# Nanobody variants against the chaperone HybE

A methionine set among acidic residues on a helix is the landmark of this site on the target, a HybE-family [NiFe] hydrogenase assembly chaperone from Pseudomonadota. All structures and binding outcomes here are model predictions, and experiments might show otherwise.

Target sequence: MIKTNAPTTQNPQSEEPWAPNPAQRLERGFNRIWQTRMQGLPMLHPRVHVQAVGFHKWKYFWLGIIVTPWCMNVILAKGQPSKWKSIPEGRRLHYPFPAGIYDFISVKDRILGEYQMCSLMSPLEEVVSDHDMAVEIAKAALEELMKPEQEPELGEPIPAIQPEVDPETIEKAVETAINRPISRRSFLRPKATQEEQES

Starting nanobody: DVQLVESGGGLVQPGGSLRLSCAASGFIWRYTFMGWFRQAPGKEREFIGTIKWKNGKTWYAVSEKGRFTISRDNSKNTLYLQMNSLRPEDTAVYYCARLVFRRLKPTRLYWGQGTLVTVSS

In silico complex, binder last:
């Protein structure tokens, strides 16, 4: 009944072909942006170049990190085409990772195509020595996303980590658990419109 | 908030050695990178090097000539900078810095208050 969405053993040829791994396409696109839109800008790190790091299948997405001379971003890209929802550029989405809920922003770019991204660094921090270090930071960030272990820093409270699901899933859970939509909710803008259009 | 306290600075003769320490408050997150910087009077802040806390891998500024060594002691939450063959141009305030990944926010760099190293005959 619901097994197509469950994380299970990989079942090749059972569902649908995935979109291609976007790593090389993203590297080509970000290299083009570097040579055009970003040429000569002062925030460019002199020893870091474009590299896609650790792109792999995760849920219905390709997940990885793009490293560039000006930014380091976590990327979710189309994996299973039927599960990908095209979202207007600039919309915020919350994705539950084992490490917690991360804010992503939808991107639609003529060169890069469509993906969702969470910024790790923009611009790169002074502590980043060179490209090898940038890649090591990216690998550490990917490991962090998948590890629920938390070691709090002194003097900083551990944030309450609550998985946040998309609005449609929340609506279904409420309807299943208790009852029909609340009258107060119908007074407000439709839920999908409010959440998809505003941060 | 995270606090970093540098120590070990002082007056040293040319050719001498000095070890700086940077004590971090609280537990150091295993995905932490920490680094050393310095700022001489009237100059911009200069990167020295960085260490990955988890495994101790280091990176040094391109201009670094091998006189400085970065290390850490996980049991003491302490970062070190060993400086050898010191020269008057190494006179500067030395800062440690900590890069930490935050779950719901971009990474940010945390700075110590600095420790003064004076190399003079």
């Amino acid at each position: 009944m619901i097994k197509t969405n469950a994380p299970t053993t990989q079942n090749p040829q059972s569902e649908e072909p995935w979109a291609p791994n976007p790593a090389q396409r993203l590297e080509r696109g970000f290299n083009r942006i570097w040579q055009t839109r970003m040429q000569g800008l002062p925030m460019l790190h002199p020893r870091v170049h474009v590299q896609a790091v650790g792109f792999h299948k995760w849920k219905y997405f390709w997940l990885g990190i793009i490293v560039t001379p000006w930014c380091m971003n976590v990327i979710l890209a189309k994996g299973q085409p039927s599960k990908w929802k095209s979202i207007p550029e600039g919309r915020r989405l919350h994705y539950p990772f084992p490490a917690g809920i991360y804010d992503f922003i939808s991107v639609k770019d003529r060169i890069l195509g469509e993906y969702q991204m969470c910024s790790l660094m923009s611009p790169l921090e002074e502590v980043v020595s060179d490209h090898d270090m940038a890649v090591e930071i990216a690998k550490a960030a990917l490991e962090e996303l998948m590890k629920p272990e938390q070691e709090p820093e002194l003097g900083e409270p551990i944030p309450a980590i609550q998985p946040e699901v998309d609005p449609e899933t929340i609506e279904k859970a409420v309807e299943t658990a208790i009852n029909r939509p609340i009258s107060r909710r119908s007074f407000l803008r439709p839920k999908a419109t409010q959440e998809e259009q505003e941060s | 908030d995270v606090q970093l306290v540098e120590s070990g600075g002082g007056l040293v003769q040319p050719g001498g050695s000095l070890r700086l320490s940077c004590a971090a408050s609280g537990f150091i997150w295993r995905y932490t990178f920490m680094g050393w910087f310095r700022q001489a009077p009237g100059k911009e802040r200069e990167f020295i090097g960085t260490i990955k806390w988890k495994n101790g891998k280091t990176w040094y500024a391109v201009s670094e000539k091998g006189r400085f060594t970065i290390s850490r002691d996980n049991s003491k939450n302490t970062l070190y900078l060993q400086m050898n063959s010191l020269r008057p141009e190494d006179t500067a305030v030395y800062y440690c810095a900590r890069l930490v990944f935050r779950r719901l926010k971009p990474t940010r760099l945390y700075w110590g208050q600095g420790t003064l190293v004076t190399v003079s005959s």

Numbering is sequential along each chain, with no antibody scheme. Every swap is in the binder, and each step is compared with the working design, the best so far.

## 1. Trp29→Gly, Thr50→Phe, Lys54→Asn

With Trp29→Gly in CDR1 and Thr50→Phe and Lys54→Asn in CDR2, computed binding goes down sharply. Originally, Trp29 rests on target Glu144, Thr50 hydrogen-bonds to the target Val127 backbone, and Lys54 is peripheral. Phenylalanine cannot make that bond and may be too bulky, but the variant has no reliable pose to check. The starting design stays.

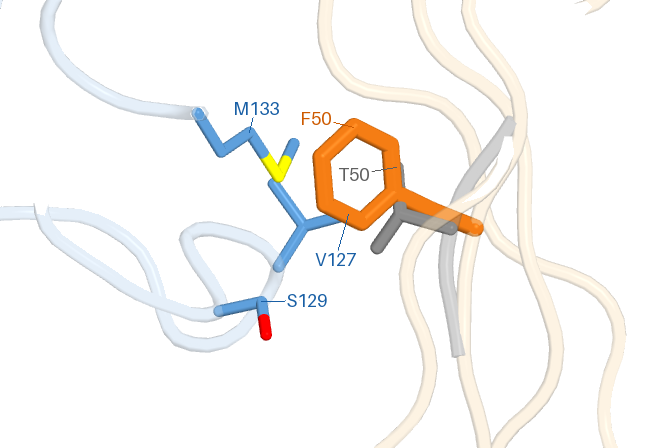
Thr50→Phe laid onto the earlier pose, with the old side chain gray, the new one orange, and target Val127, Ser129 and Met133 blue. Here and below, any dashes link polar atoms that lie close in one sampled model; the discussion ignores those that don't recur across predictions.

## 2. Tyr31→Asn

Tyr31→Asn in CDR1 ranks higher and is kept. Tyrosine lies against target Ala140, Glu143 and Glu144. In a shifted pose, asparagine still packs against this helix and hydrogen-bonds to both glutamates. Its amide is a good donor for carboxylates, which probably explains the gain.

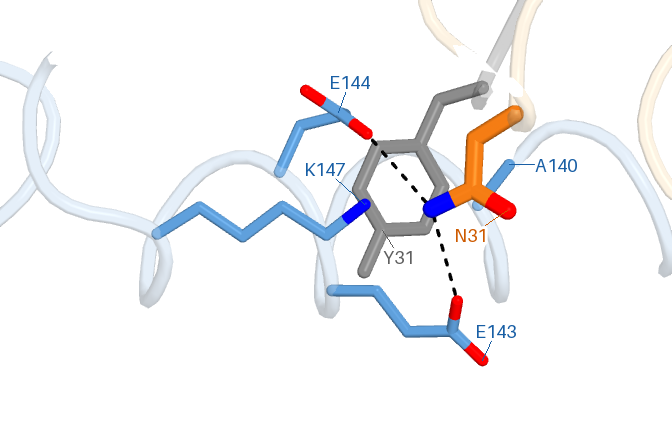
Tyr31→Asn near target Ala140, Glu143 and Glu144, with the old binder laid onto the new pose.

## 3. Leu104→Gly, Pro106→Met, Thr107→Ala

The CDR3 swaps Leu104→Gly, Pro106→Met and Thr107→Ala bring a predicted gain and are carried forward. Met106 lies along target Ser119 to Ser122, a stretch proline only grazes. Ala107 gives up threonine's side-chain hydrogen bond to target Leu120 but keeps the backbone pairing, while position 104 remains marginal. Added packing may help, as may a new salt bridge from binder Arg98 to target Glu153.

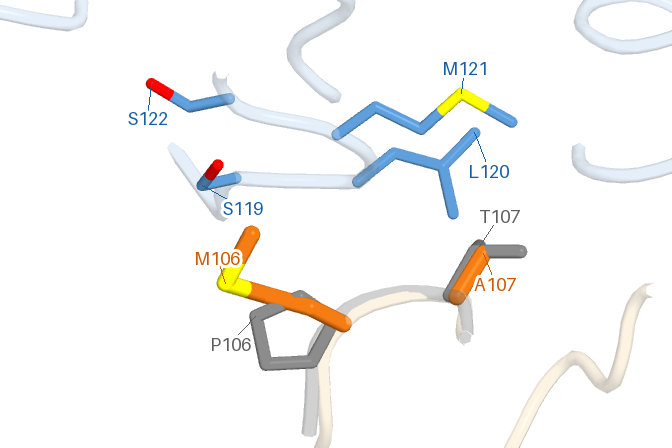
Pro106→Met and Thr107→Ala beside target Ser119 to Ser122, with the old binder laid onto the new pose.

## 4. Arg108→His

Arg108→His in CDR3 leaves computed binding about level and is not adopted. Either side chain merely brushes target Glu125. The salt bridge from binder Arg98 to target Glu153 disappears as the pose shifts, suggesting that it contributes little.

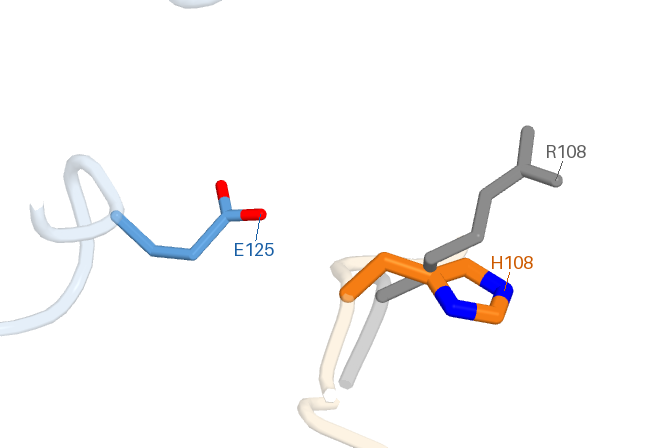
Arg108→His beside target Glu125.

## 5. Trp59→Leu

Trp59→Leu in CDR2 causes a large predicted loss and is dropped. Tryptophan covers target Met133 and Glu136 and hydrogen-bonds to target Asp132. Leucine, smaller and without a side-chain donor, keeps only the methionine contact. Binder Thr50 also loses its bond to target Val127, so the indole may help seat its neighbours.

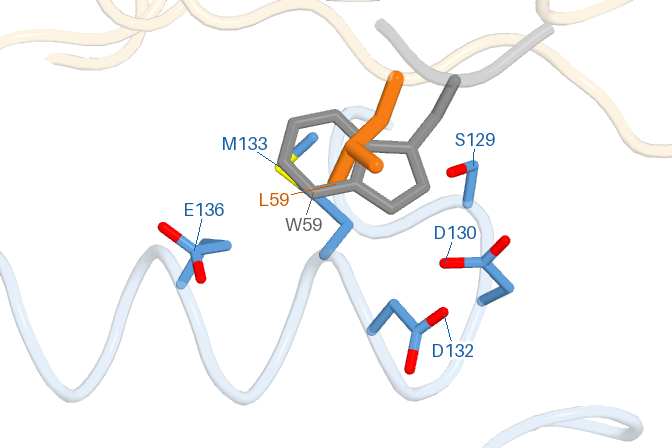
Trp59→Leu facing target Asp132, Met133 and Glu136.

## 6. Leu99→Phe, Lys105→Arg, Ala107→Ser

Together, Leu99→Phe, Lys105→Arg and Ala107→Ser in CDR3 rank far lower and are discarded. Position 99 trades target Met121 for Val127, position 105 loses a faint contact, and Ser107 no longer pairs with the target Leu120 backbone. Since both threonine and alanine support that pairing, the larger Phe99 may be displacing the loop, though no swap is isolated.

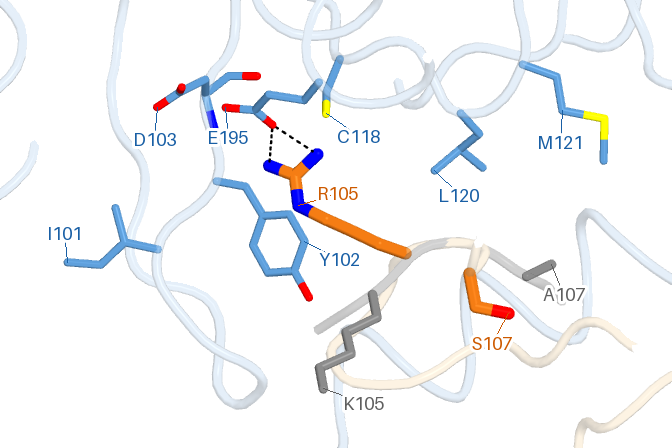
Lys105→Arg and Ala107→Ser with target Tyr102, Leu120 and Met121.

## 7. Met106→Pro, Arg108→Lys

Met106→Pro with Arg108→Lys outperforms the working design in silico and replaces it. Local contacts do not readily explain this: proline surrenders methionine's packing, and Lys108 only skims target Glu125, Glu195 and Glu196. The benefit may come from the shifted pose, in which binder Leu99 reaches target Val127 and the Gly104 backbone bonds to target Tyr102.

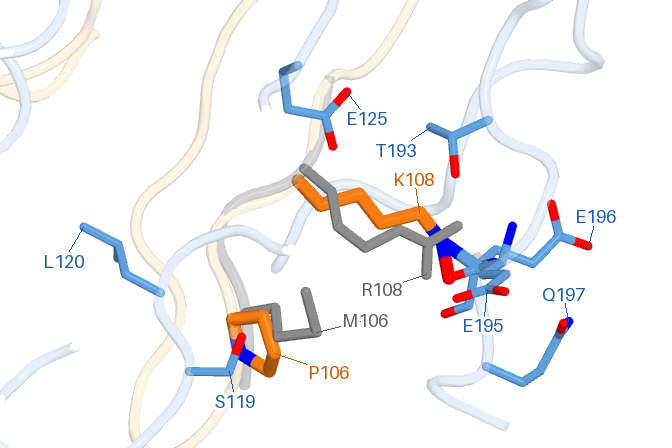
Met106→Pro and Arg108→Lys near target Ser119, Leu120 and Glu125, with the old binder laid onto the new pose.

## 8. Phe33→Leu, Leu99→Phe, Lys108→Phe

The combination of Phe33→Leu, Leu99→Phe and Lys108→Phe is far inferior by the score and is set aside. Beforehand, Phe33 in CDR1 spans target Met133, Glu136, Ile137 and Ala140, Leu99 meets target Met121, Val127 and Ile137, and Lys108 is marginal. Reshaping this largely hydrophobic fit may spoil it, but no dependable pose emerges.

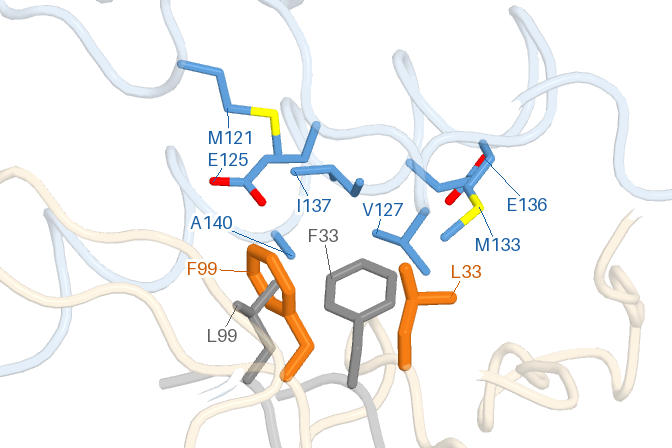
Phe33→Leu and Leu99→Phe with target Met121, Val127, Met133 and Ile137.

## 9. Trp29→Ser, Arg30→Glu, Arg102→Gly

The ranking hardly moves with Trp29→Ser, Arg30→Glu and Arg102→Gly, and none is kept. Ser29 loses tryptophan's contact with target Pro152, while Gly102 gains a backbone hydrogen bond to target Tyr102. Position 30, previously unengaged, forms a salt bridge with target Lys147 but sits near the like charge of target Glu143. These effects may cancel.

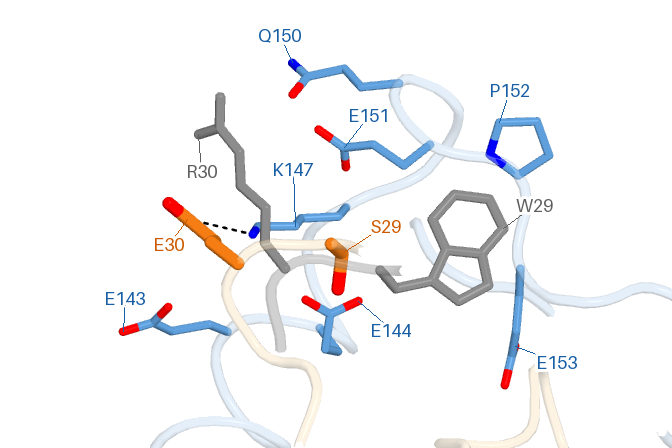
Trp29→Ser and Arg30→Glu near target Glu143, Glu144, Lys147 and Pro152.

## 10. Gly104→Lys, Ala107→Asp, Tyr110→Arg

Computed binding falls steeply with Gly104→Lys, Ala107→Asp and Tyr110→Arg, so the working design stands. The nanobody adopts a different pose, losing the backbone bonds from position 104 to target Tyr102 and from 107 to target Leu120. Arg110 adds only a glancing contact. A carboxylate is plausibly unwelcome beside the hydrophobic target Leu120 and Met121, although the other swaps may share responsibility.

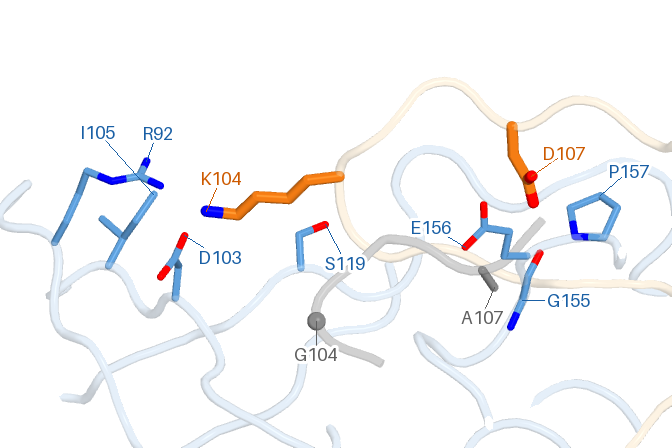
Ala107→Asp and Gly104→Lys near target Arg92, Asp103 and Ser119, with the old binder laid onto the new pose.

## 11. Phe27→Tyr, Lys52→Ile, Trp59→Gly

Phe27→Tyr, Lys52→Ile and Trp59→Gly produce no clear predicted change and are not retained. Tyr27 loosens its contact with target Leu154, and Gly59 lacks the indole's packing and hydrogen bond. Ile52 exchanges a salt bridge to target Glu136 for packing against target Met133 and Glu136. It may thus cover the surface tryptophan vacates, which would explain the contrast with step 5.

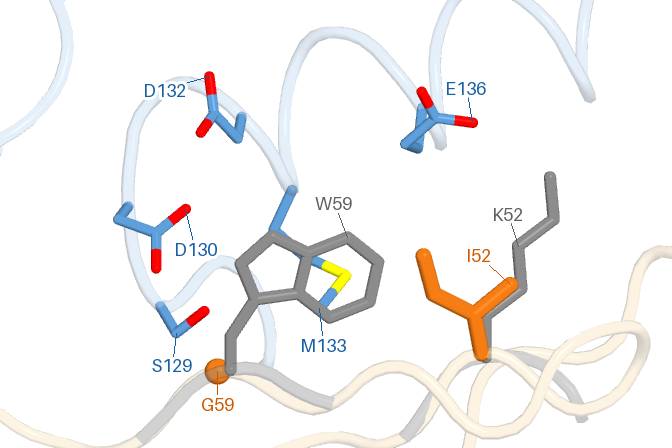
Trp59→Gly and Lys52→Ile facing target Asp132, Met133 and Glu136.

## 12. Trp29→Arg, Asn31→Phe, Ala107→Met

Computed binding goes up with Trp29→Arg, Asn31→Phe and Ala107→Met, and all three enter the working design. Position 29 lets go of target Pro152. Phe31 forgoes asparagine's hydrogen bonds and lies over target Ala140, Ala141 and Glu144. Met107 keeps the backbone pairing and adds packing against target Leu120, Met121 and Ile137. Greater hydrophobic burial is a likely cause, perhaps aided by a new salt bridge from binder Arg30 to target Glu144.

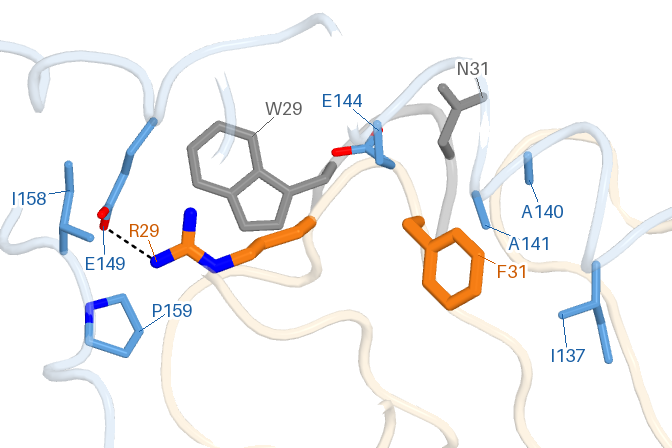
Asn31→Phe and Trp29→Arg with target Ala140, Ala141 and Glu144.

## 13. Phe33→Val, Trp59→Asn

Pairing Phe33→Val with Trp59→Asn gives a large predicted loss, and neither is kept. Both original rings contact target Met133, with Phe33 extending to target Ile137 and Ala140. The smaller replacements presumably leave the helix poorly covered, but the variant cannot be placed with confidence.

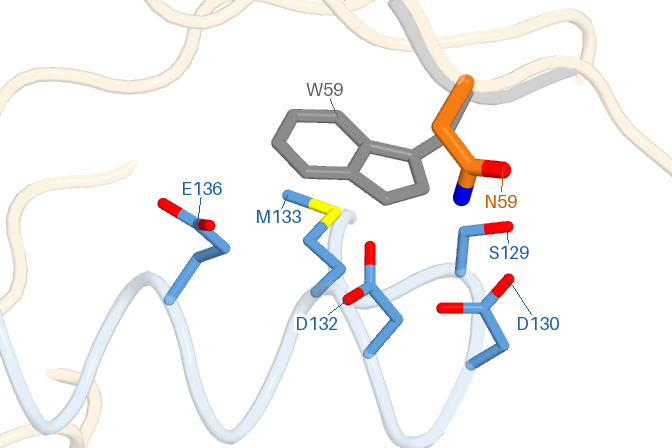
Trp59→Asn laid onto the earlier pose, beside target Asp132, Met133 and Glu136.

## 14. Phe31→Val, Trp59→Arg, Tyr110→His

The variant with Phe31→Val, Trp59→Arg and Tyr110→His underperforms in silico and is dropped. Val31 loses phenylalanine's hold on the helix, and position 110 remains unengaged. Arg59 still touches target Met133 and forms salt bridges with target Asp130 and Glu136. Charge pairing apparently does not make up for the missing rings and the reduced packing of binder Arg30.

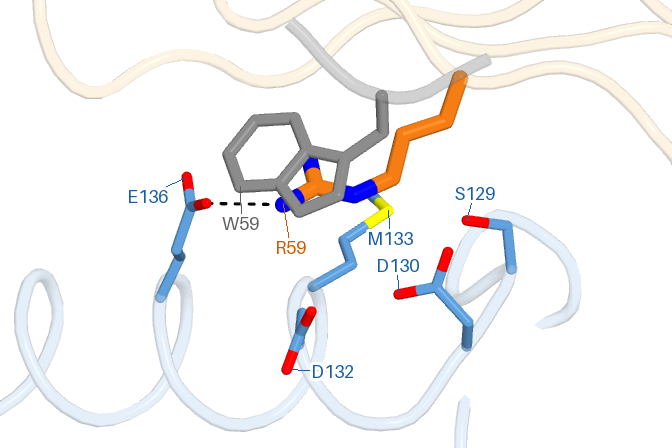
Trp59→Arg among target Asp130, Met133 and Glu136.

## 15. Arg29→Asn, Lys52→Arg

Arg29→Asn and Lys52→Arg rank about even with the working design, which stays. Position 29 goes from no lasting contact to a light touch on target Gln150. Arg52 preserves lysine's salt bridge with target Glu136, suggesting that either cation serves.

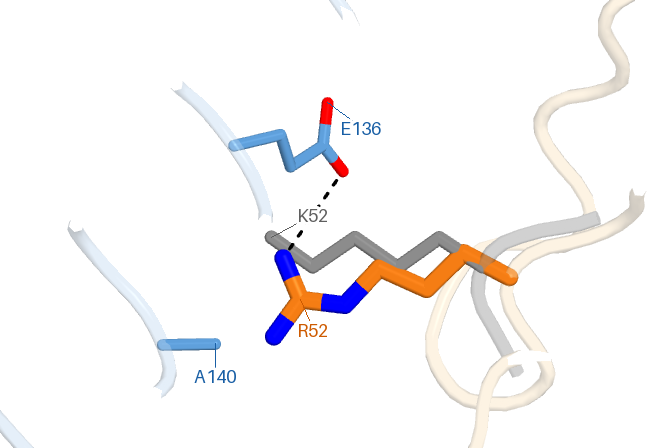
Lys52→Arg beside target Glu136 and Ala140.

## 16. Trp59→His, Gly104→Leu, Lys105→Thr

With Trp59→His, Gly104→Leu and Lys105→Thr, the design is inferior by the score and goes no further. His59 retains target Met133 but bonds to target Asp130 instead of Asp132. Leu104 lacks glycine's backbone bond to target Tyr102, and Thr105 loses a slight contact there. Binder Thr50 also loses its hydrogen bond, and Lys52 and Lys57 lose salt bridges, so the cost may be spread across CDR2 and CDR3.

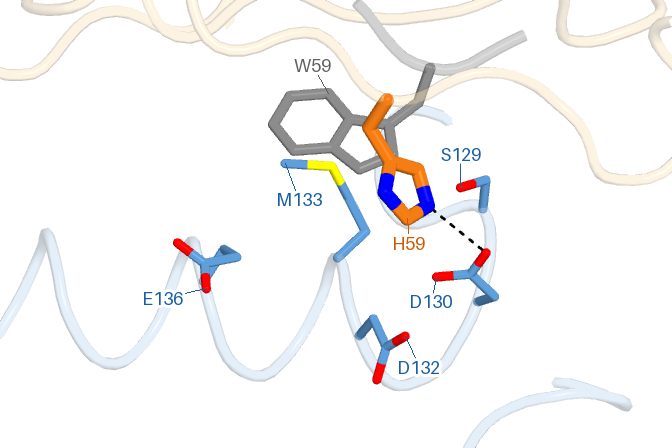
Trp59→His near target Asp130, Asp132 and Met133.

## 17. Arg29→Thr, Phe101→Trp, Gly104→Tyr

A predicted loss follows Arg29→Thr, Phe101→Trp and Gly104→Tyr, leaving the working design unchanged. Thr29 gains a hydrogen bond to target Glu153, Trp101 keeps most of phenylalanine's partners, and Tyr104 meets target Ile101 and Pro159. However, the backbone bonds from binder positions 102 and 104 to target Tyr102 vanish. The larger rings may distort CDR3 enough to outweigh the new contacts.

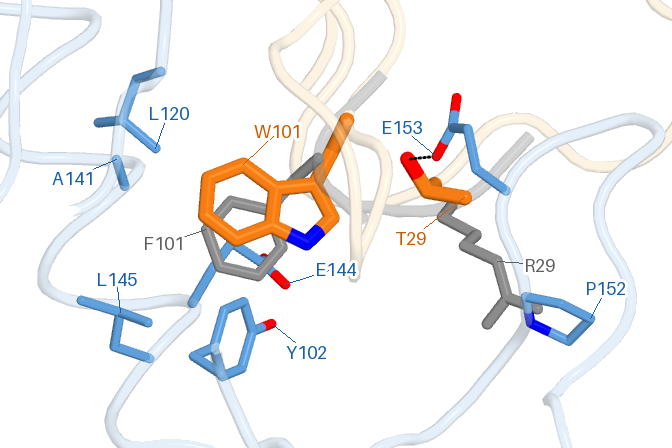
Phe101→Trp and Arg29→Thr with target Tyr102, Leu120, Leu145 and Glu153.

## 18. Arg30→Tyr, Phe101→Glu, Arg102→His

Arg30→Tyr, Phe101→Glu and Arg102→His rank lower and are not adopted. Phe101 nestles among target Ala99, Tyr102, Ala141, Glu144 and Leu145, whereas glutamate only hydrogen-bonds to the tyrosine. An acid probably suits this mostly nonpolar pocket poorly. Position 30 also loses its salt bridge to target Glu144 and position 102 its backbone bond, either of which may contribute.

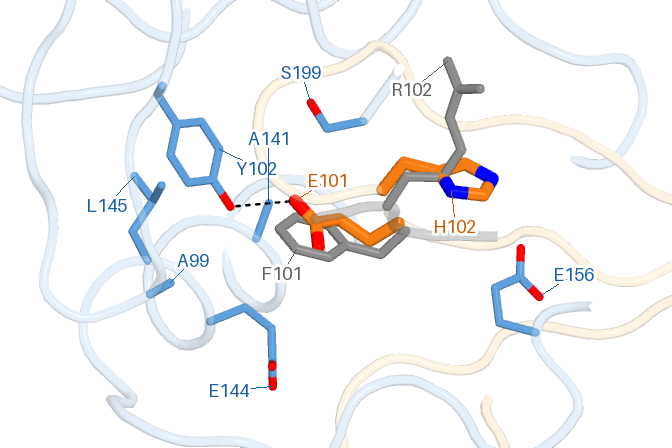
Phe101→Glu and Arg102→His with target Ala99, Tyr102, Glu144 and Leu145.

## What the predictions favor

The best design overall comes from step 12 and ranks far higher than the start. Its net swaps are Trp29→Arg, Tyr31→Phe, Leu104→Gly, Thr107→Met and Arg108→Lys, and its interface is confidently predicted.

Final nanobody: DVQLVESGGGLVQPGGSLRLSCAASGFIRRFTFMGWFRQAPGKEREFIGTIKWKNGKTWYAVSEKGRFTISRDNSKNTLYLQMNSLRPEDTAVYYCARLVFRRGKPMKLYWGQGTLVTVSS

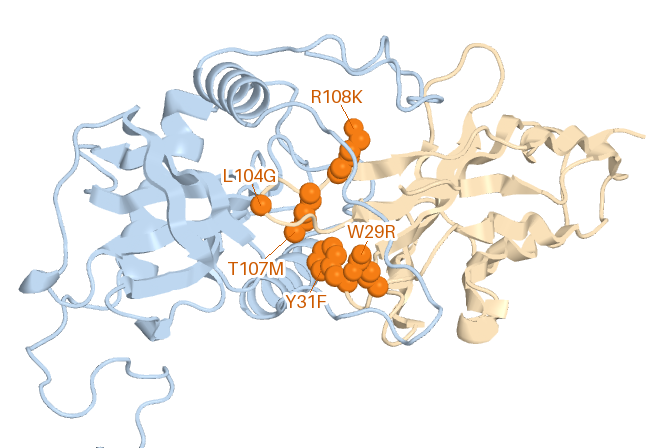
The whole final complex, with the target pale blue, the binder pale orange and side chains that differ from the start as orange spheres.

The predictions favor broad hydrophobic cover of the target helix from Met133 to Leu145, supplied by binder Phe31, Phe33, Trp59 and Phe101. Trp59 has the most direct support, since its removal is tolerated only in the variant that also carries Ile52 and Tyr27. At position 31, a hydrogen-bonding asparagine is another option.

In CDR3, the favored arrangement places Leu99 and Met107 against target Ile137 and preserves backbone bonds to target Leu120 and Tyr102, with glycine at binder position 104. In CDR2, the small Thr50 bonds to the target Val127 backbone. Around this core, binder Arg30, Arg45, Lys52, Lys57 and Arg103 meet the target's acidic side chains, while positions 29 and 108 appear more permissive.

The predictions disfavor shrinking the central aromatics without replacing their packing. Phenylalanine at binder positions 50 or 99, acids at 101 or 107, and bulky residues at 104 also seem best avoided, though that evidence comes from combined swaps.